# Designing a helical minibinder for a PRD domain protein

The site on the PRD domain-containing protein of Lactobacillus gigeriorum mixes exposed hydrophobic side chains with acids, amides and histidines. A binder has to cover the greasy patches without leaving buried polar groups short of partners. The design here began as a 93-residue minibinder that met the site with two helices.

Target sequence: MVLLLSKNAKDLLEKIHDSSLYLKVISFVQGLIDKNQLEPTEIQEKVLVNHLIEMVGRAKNGTALEEVDPVIFSNVSNSSLELADKVVKYIEKNIGKLSESEKYVLSIHFENMIIN

Starting binder: MSKKKDKKISKKIRKIARSILKLIFFYAEDIYKLIPRIYRANSNGSDGKSPDPDSKKEFIEIIEELMATLELYLRIFVQAIKRFIEEEKKEKQ

Modelled complex:
Amino acid sequence: MVLLLSKNAKDLLEKIHDSSLYLKVISFVQGLIDKNQLEPTEIQEKVLVNHLIEMVGRAKNGTALEEVDPVIFSNVSNSSLELADKVVKYIEKNIGKLSESEKYVLSIHFENMIIN
Amino acid sequence: MSKKKDKKISKKIRKIARSILKLIFFYAEDIYKLIPRIYRANSNGSDGKSPDPDSKKEFIEIIEELMATLELYLRIFVQAIKRFIEEEKKEKQ
Repeated sequence: MVLLLSKNAKDLLEKIHDSSLYLKVISFVQGLIDKNQLEPTEIQEKVLVNHLIEMVGRAKNGTALEEVDPVIFSNVSNSSLELADKVVKYIEKNIGKLSESEKYVLSIHFENMIIN
Repeated sequence: MSKKKDKKISKKIRKIARSILKLIFFYAEDIYKLIPRIYRANSNGSDGKSPDPDSKKEFIEIIEELMATLELYLRIFVQAIKRFIEEEKKEKQ
């Protein structure tokens, strides 16, 4: 079992006061990566952790990403979209609301891991 | 081929183009935040002027991942335009 997201999370969260919610989201995503046998590169993990930090911040602050036309994502795999949807729903249940664009933007991170 | 239909098609294409620009902007903002986070993490609590010897290699790898992500964005943009044009041709059979 690889716990690289958790290691990268500690490095990238050094300046975050009260990082407990961030670490819970990152651990949830690590579980999804492991369950789906994805193999992100080390840099893909850092980019993903950084994005998750920003997502949690937006959910906490009630600031939303602008909407994008979902037609752009019609050729993103269903598995990437489903993984992103699970993360968004987890954050919304535990922290705060996110725009629909969050699902689409996050799905690109999973799509890059699949394309590897 | 009415002017009304041409305006509707032009409006949709512009909306798709704006959406890809928003995606590029969102990603650039993420990278803008990532760089100082990586730099501070590699500096082990110093003022950030003494980075880990591997920091240059890691920065190059970030740039390479940025390039890969931008390529993916451009591919999905082109595919979205093509799909929209094909659907307009096959609106009803």

All structures were computed, and the effect of each mutation was inferred from the predicted interface rather than measured. Each trial was built on and compared with the best design so far, called the parent.

## Helix 1 and the target's polar face

Trial 1 tested L34F+E61K. The binder's Leu34 had rested against target Leu12, Val47 and Asn50, and Glu61, on helix 2, against target Ile43. The pair was predicted to diminish binding sharply. Phe34 exchanged target Leu12 for Lys46, while Lys61 only grazed target Ile43. The ring may have fitted poorly, or the charge reversal may have been costly; the trial did not separate them.

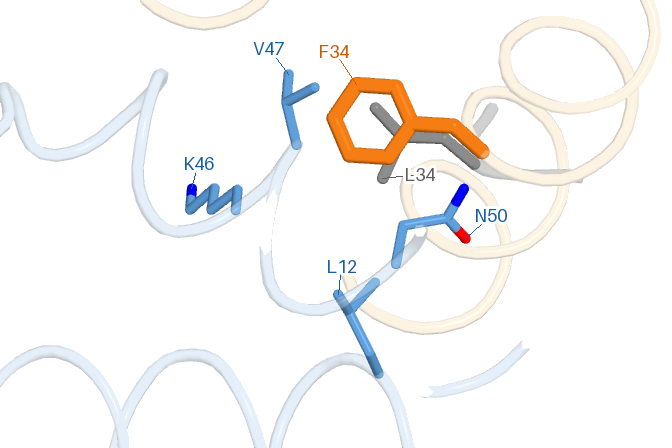
L34F is shown with the old side chain in gray, the new one in orange, and target Leu12, Lys46, Val47 and Asn50 in blue. The close-ups each come from a single predicted structure, whose polar contacts are dashed; the text goes by what most predictions agree on, which may be fewer bonds.

In trial 2, D30E lengthened an acid on helix 1. Asp30 had leaned on and hydrogen-bonded to target His51, with its backbone bonded to target Asn50. The mutation was predicted to boost binding and was kept. Glu30 made the same contacts, while the binder's Phe26 gained target His51 and Arg58. The extra methylene perhaps let the carboxylate hold the histidine from a more comfortable helix position.

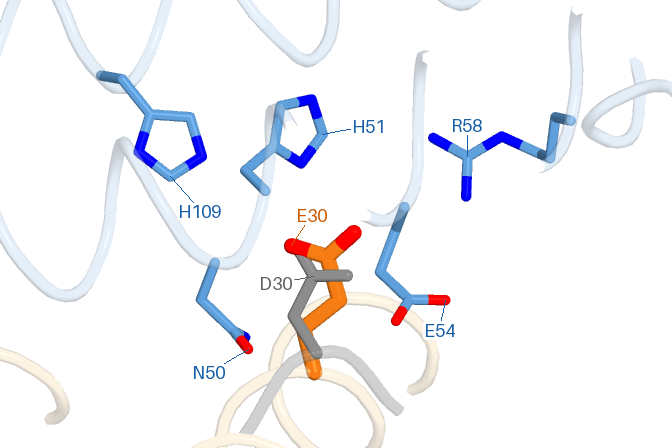
D30E is shown among target Asn50, His51, Glu54, Arg58 and His109.

Trial 3 combined K22F+N44R+I76L. On helix 1, Lys22 had brushed target Glu66 and Glu67, and Asn44 had hydrogen-bonded to target Glu14. On helix 2, Ile76 had touched target Ile72, Phe73 and Val76. Predicted binding was boosted, and all three mutations entered the parent. Phe22 lay across target Leu65, Glu66 and Val68, Arg44 formed a salt bridge with target Glu14, and Leu76 sat against target Asn75 and Val76. Better loop coverage and the new charge pair were plausible contributors, though neither was tested alone.

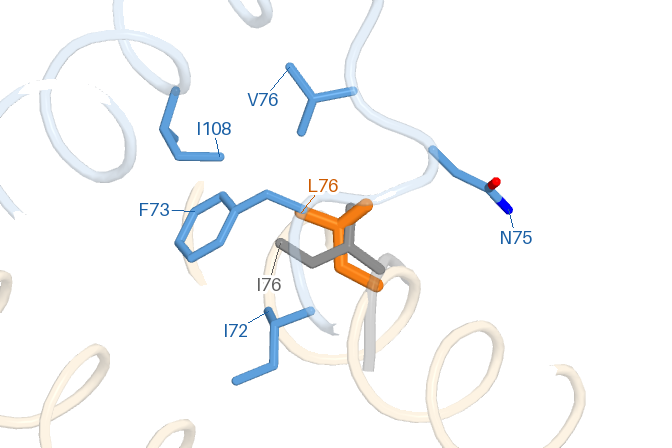
I76L is shown beside target Ile72, Phe73, Asn75, Val76 and Ile108.

R40Q, in trial 4, neutralized a helix 1 arginine that had sat near the like charge of target Lys15. Binding was predicted to stay about the same, so Arg40 remained. Gln40 found no lasting partner, and the repulsion it removed had probably been mild.

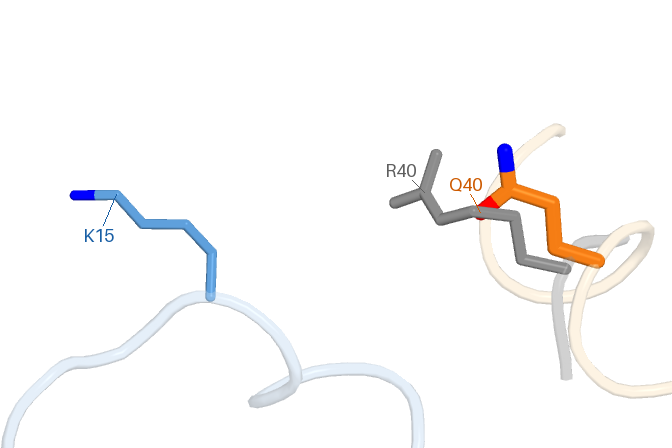
R40Q is shown near target Lys15.

## Helix 2 and the target's loop region

Trial 5 introduced L72I+Q79S+R83Q on helix 2. Leu72 had contacted target Ile108, Glu111 and Ile115. Gln79 and Arg83 had both hydrogen-bonded to target Asn75, with Arg83 also touching target Ser74. Together the mutations were predicted to diminish binding. The new isoleucine traded target Glu111 for Asn112, Ser79 kept the hydrogen bond but lost its packing, and Gln83 scarcely reached the loop. The shorter side chains may have left that loop less well covered.

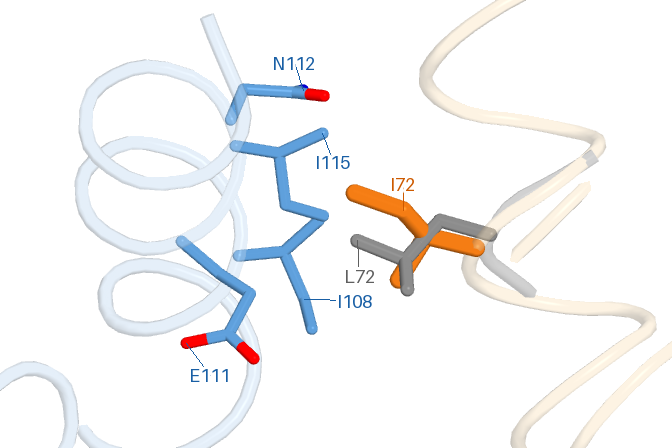
L72I is shown with target Ile108, Glu111, Asn112 and Ile115.

Trial 6, A80G, removed a helix 2 methyl group that had rested on target Val71. This alone diminished predicted binding. Gly80 hardly touched the valine, and because glycine also favors helices less than alanine does, both packing and helix stability may have suffered.

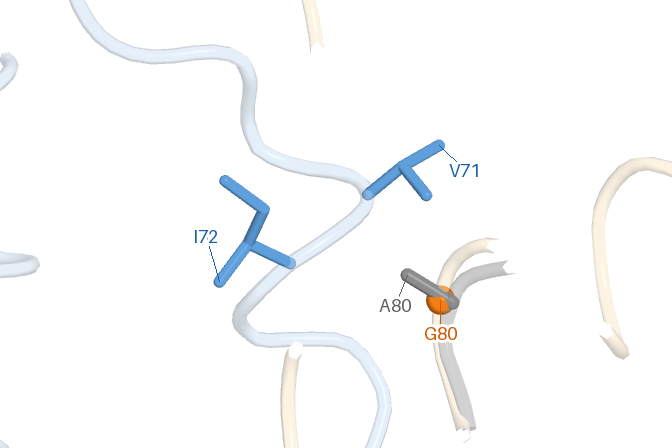
A80G is shown next to target Val71 and Ile72.

## Around target Asn50 and His51

Trial 7 tested E30F+Q79E. The binder's Glu30 had hydrogen-bonded to target Asn50 and His51, and Gln79 to target Asn75. The prediction was for greatly diminished binding. Phe30 pressed against target Val47, Asn50, His51 and Glu54 but made no hydrogen bonds, and Glu79 nearly lost touch with target Asn75. Broader packing apparently could not repay the polar bonds lost at the two positions.

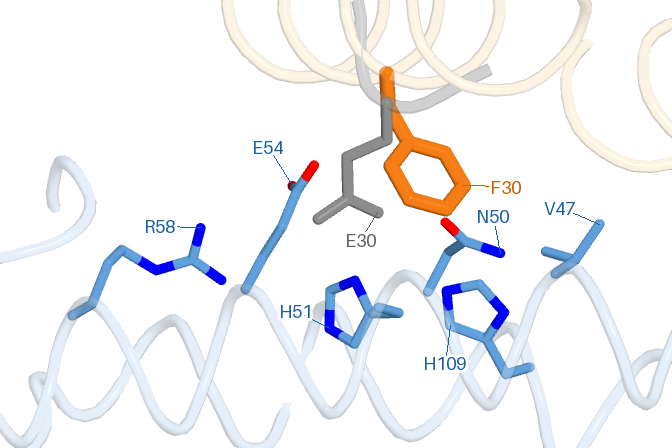
E30F is shown among target Val47, Asn50, His51, Glu54, Arg58 and His109.

In trial 8, L34F+A41L enlarged two helix 1 residues. Leu34 had touched target Leu12, Lys46, Val47 and Asn50, and Ala41 had touched target Asp11. These mutations were predicted to diminish binding. The binder shifted, neither new side chain held a steady contact, and Glu30 lost its backbone bond to target Asn50. Both trials containing Phe34 thus fared worse, which suggested limited room there, although each carried a second mutation.

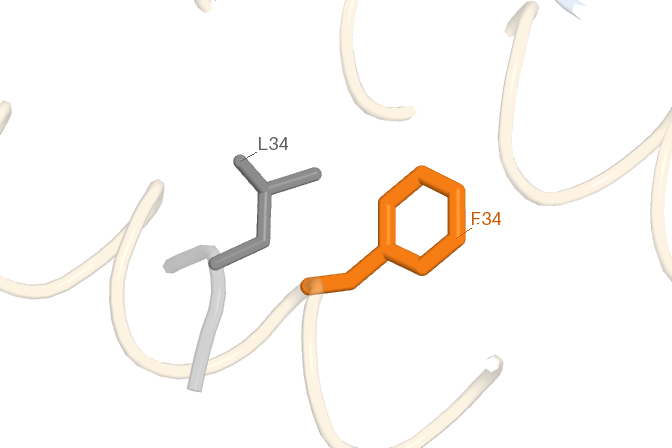
L34F is shown with the old binder laid onto the new pose and no target residue close enough to draw.

Trial 9 made K12H+E30N+E58W. Lys12 on helix 1 and Glu58 on helix 2 had formed salt bridges with target Asp69 and Lys46, respectively, while Glu30 had held target Asn50 and His51. Modelled binding was diminished. His12 hydrogen-bonded to target Asp69, Asn30 bonded to target Asn50 but lost His51, and Trp58 merely skimmed target Ile43. Losing two salt bridges along with the histidine contact was a likely cause.

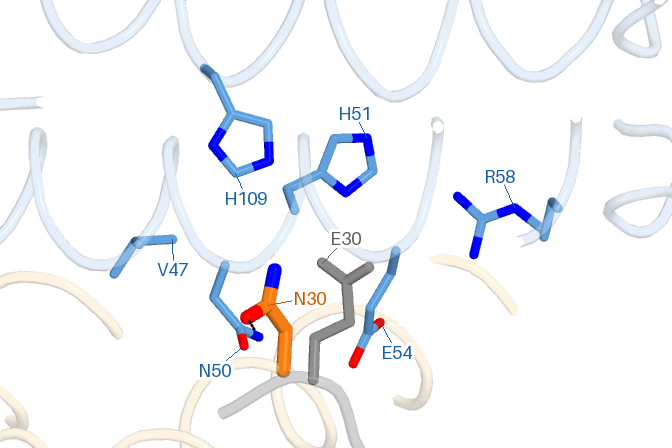
E30N is shown with target Val47, Asn50, His51, Glu54, Arg58 and His109.

## The hydrophobic patch and positions outside the interface

Trial 10 paired I16M+Y73L. Ile16 on helix 1 had lain against target Val71 and Ile72, and Tyr73 on helix 2 against target Phe73 and Ile108. The pair was predicted to boost binding, and this design became the parent. Met16 kept only target Ile72, and Leu73 had no steady contact, so their own contacts did not explain the gain. Elsewhere some packing was lost, but the binder's Tyr27 gained a hydrogen bond to the backbone of target Val105, and its Lys12 and Lys15 settled onto target Val71 and Asp69. A small repacking may have been responsible.

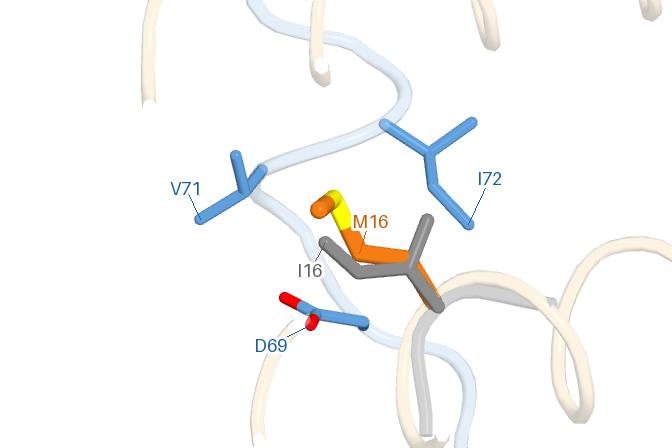
I16M is shown beside target Asp69, Val71 and Ile72.

Trial 11, K3P+D6R+A28K, changed three helix 1 residues that had no stable contact with the target. Predicted binding was essentially unchanged, and the parent stood. The new residues also stayed clear of the target, and the proline was probably tolerated because it lay so near the start of the helix.

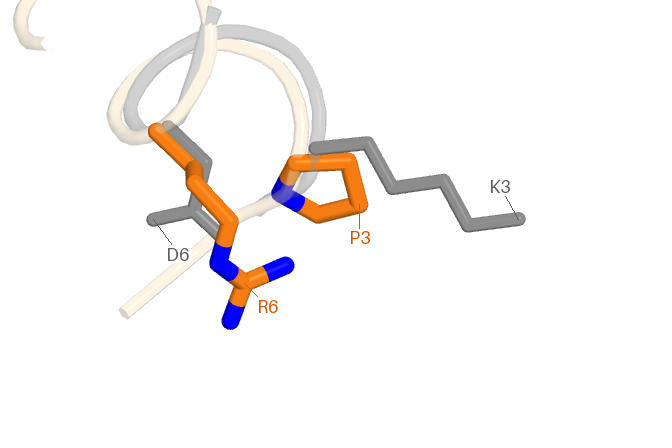
K3P and D6R are shown with no target residue close enough to draw.

In trial 12, F77H+E88A replaced two helix 2 residues that likewise had no steady target partner. The result was a prediction of diminished binding. Neither new residue engaged the target, but Met16 lost its packing against target Ile72, as did Lys33 against target Glu54. The effect seemed indirect; Phe77 may have helped hold the binder's own helices together.

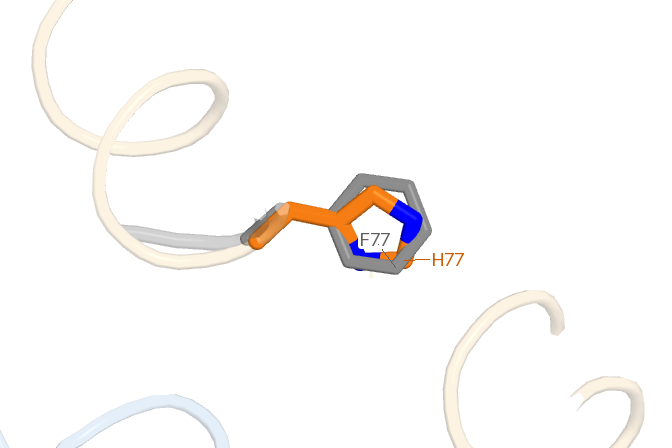
F77H is shown without target residues, none being near enough to draw.

## Charged contacts and the interface rim

Trial 13 combined K12R+E65R+A80M. The binder's Lys12 had paired with target Asp69 and, like Ala80, touched target Val71. Glu65 on helix 2 had rested on target Ile43 and hydrogen-bonded to target Gln44. Binding was predicted to diminish severely. The binder could not be placed reliably, so no new contacts could be read. The reversed charge at position 65 or the added bulk at 80 may have been responsible, though Arg12 could not be excluded.

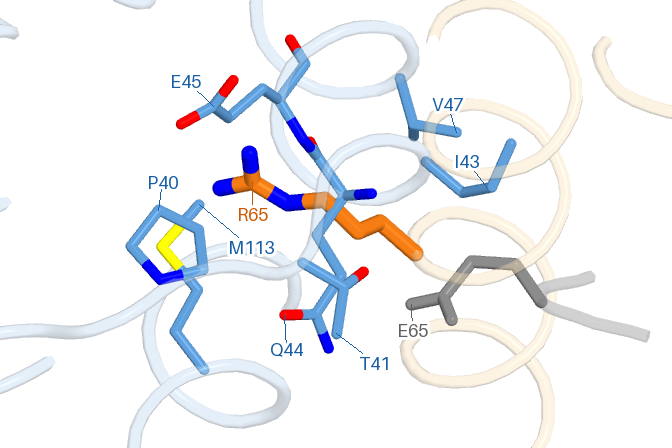
E65R is shown with the variant laid onto the earlier design's pose, near target residues including Ile43, Gln44, Glu45 and Val47.

A68K, in trial 14, replaced a helix 2 alanine that had just brushed target Asn112. It left predicted binding about level and was not adopted. Lys68 made the same glancing contact, suggesting that its extra length pointed into solvent.

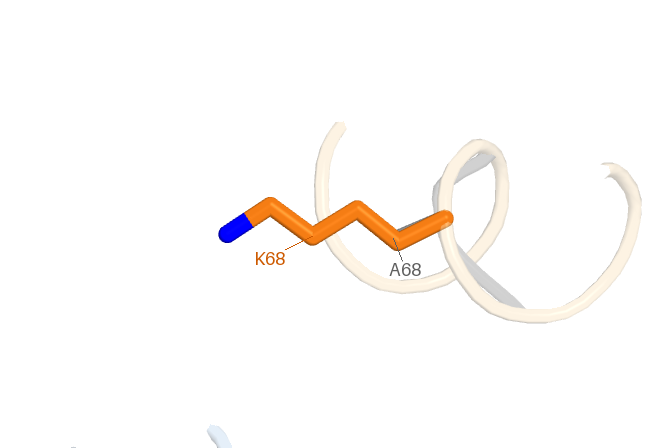
A68K is shown with no target residue within drawing range.

Trial 15 introduced K12M+E30Q+K33H on helix 1. Lys12 and Lys33 had formed salt bridges with target Asp69 and Glu54, and Glu30 had hydrogen-bonded to target Asn50, His51 and, in this parent, His109. The combination was predicted to diminish binding. Gln30 kept both histidine bonds but lost the backbone bond to target Asn50. Met12 only grazed target Asp69, His33 had no steady partner, and the binder's Arg37 also lost its bridge to target Glu54. The missing charge pairs may have mattered as much as the change at position 30.

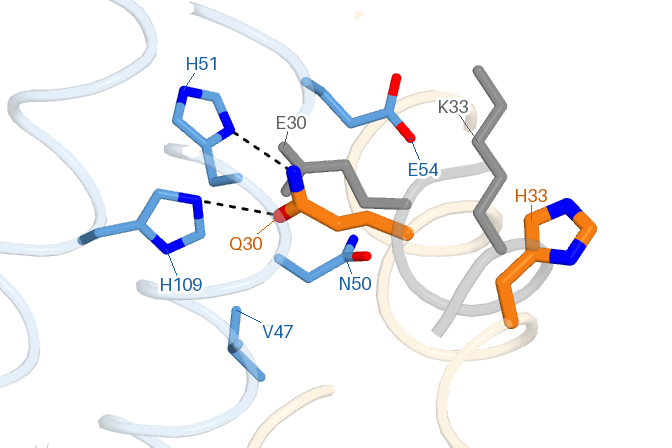
E30Q and K33H are shown with target Val47, Asn50, His51, Glu54 and His109.

Trial 16 tested S10A, at a helix 1 serine with no lasting target contact. The prediction showed no appreciable change in binding, and Ser10 was retained. Ala10 did not engage the target either, so any gain in helix stability seemed not to reach the interface.

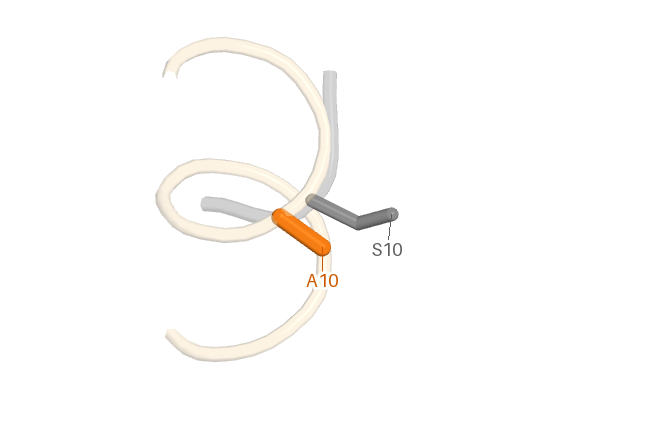
S10A is shown with no target residue near enough to draw.

In trial 17, D6R+K11R changed two early helix 1 residues, neither in steady contact with the target. Binding was predicted to hold about even, and the parent was kept. Neither arginine found a partner, which probably explained the lack of effect. Elsewhere, Met16 gained contact with target Asp69 and Glu30 lost its bond to target His109.

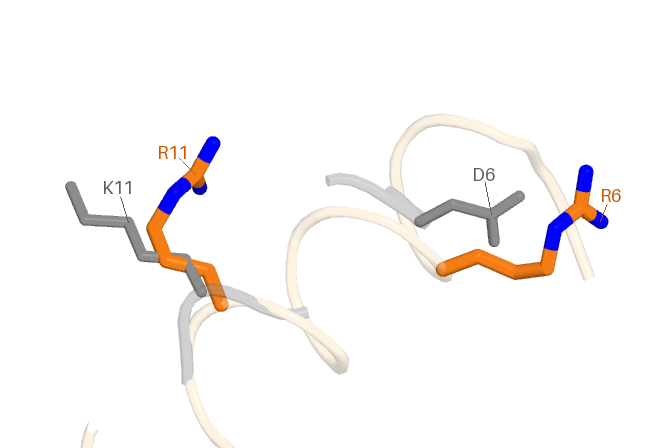
D6R and K11R are shown without any target residue in drawing range.

## The interface as a whole

The best design came from trial 10 and carried I16M+K22F+D30E+N44R+Y73L+I76L. It was predicted to bind far better than the starting design, and its interface was modelled with confidence.

Final binder: MSKKKDKKISKKIRKMARSILFLIFFYAEEIYKLIPRIYRANSRGSDGKSPDPDSKKEFIEIIEELMATLELLLRLFVQAIKRFIEEEKKEKQ

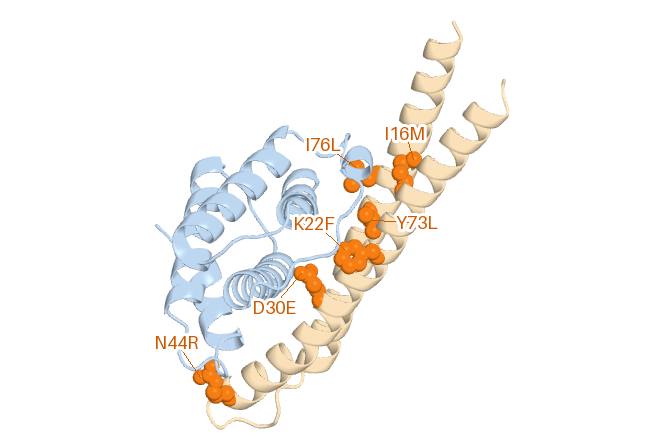
The final complex is shown with the target in pale blue, the binder in pale orange, and side chains that differ from the start as orange spheres.

At the polar center, the predictions favored glutamate at binder position 30, facing target Asn50, His51 and His109. It outperformed aspartate in the only gain traced to a single mutation, while combinations containing phenylalanine, asparagine or glutamine there fared worse. The favored design also matched charges along the site, pairing binder Lys12 with target Asp69, Lys33 and Arg37 with target Glu54, Arg44 with target Glu14, and Glu58 with target Lys46. Binder Tyr27, Glu65 and Gln79 added hydrogen bonds to target Val105, Gln44 and Asn75, respectively.

For packing, the predictions favored a hydrophobic helix 1 face, with Met16, Ile20, Phe22, Leu23 and Phe26 covering the target stretch from Leu65 to Phe73. The preferred binder also had leucines at 34, 72 and 76, and an alanine at 80 against target Val71.

The predictions argued against glycine at binder position 80. Less certainly, because the mutations came in groups, they also disfavored extra bulk at 34, 41 or 80, positive charge at 61 or 65, broken salt bridges, and the loss of Phe77. Changes to the noncontacting residues near the start of helix 1 brought no predicted benefit.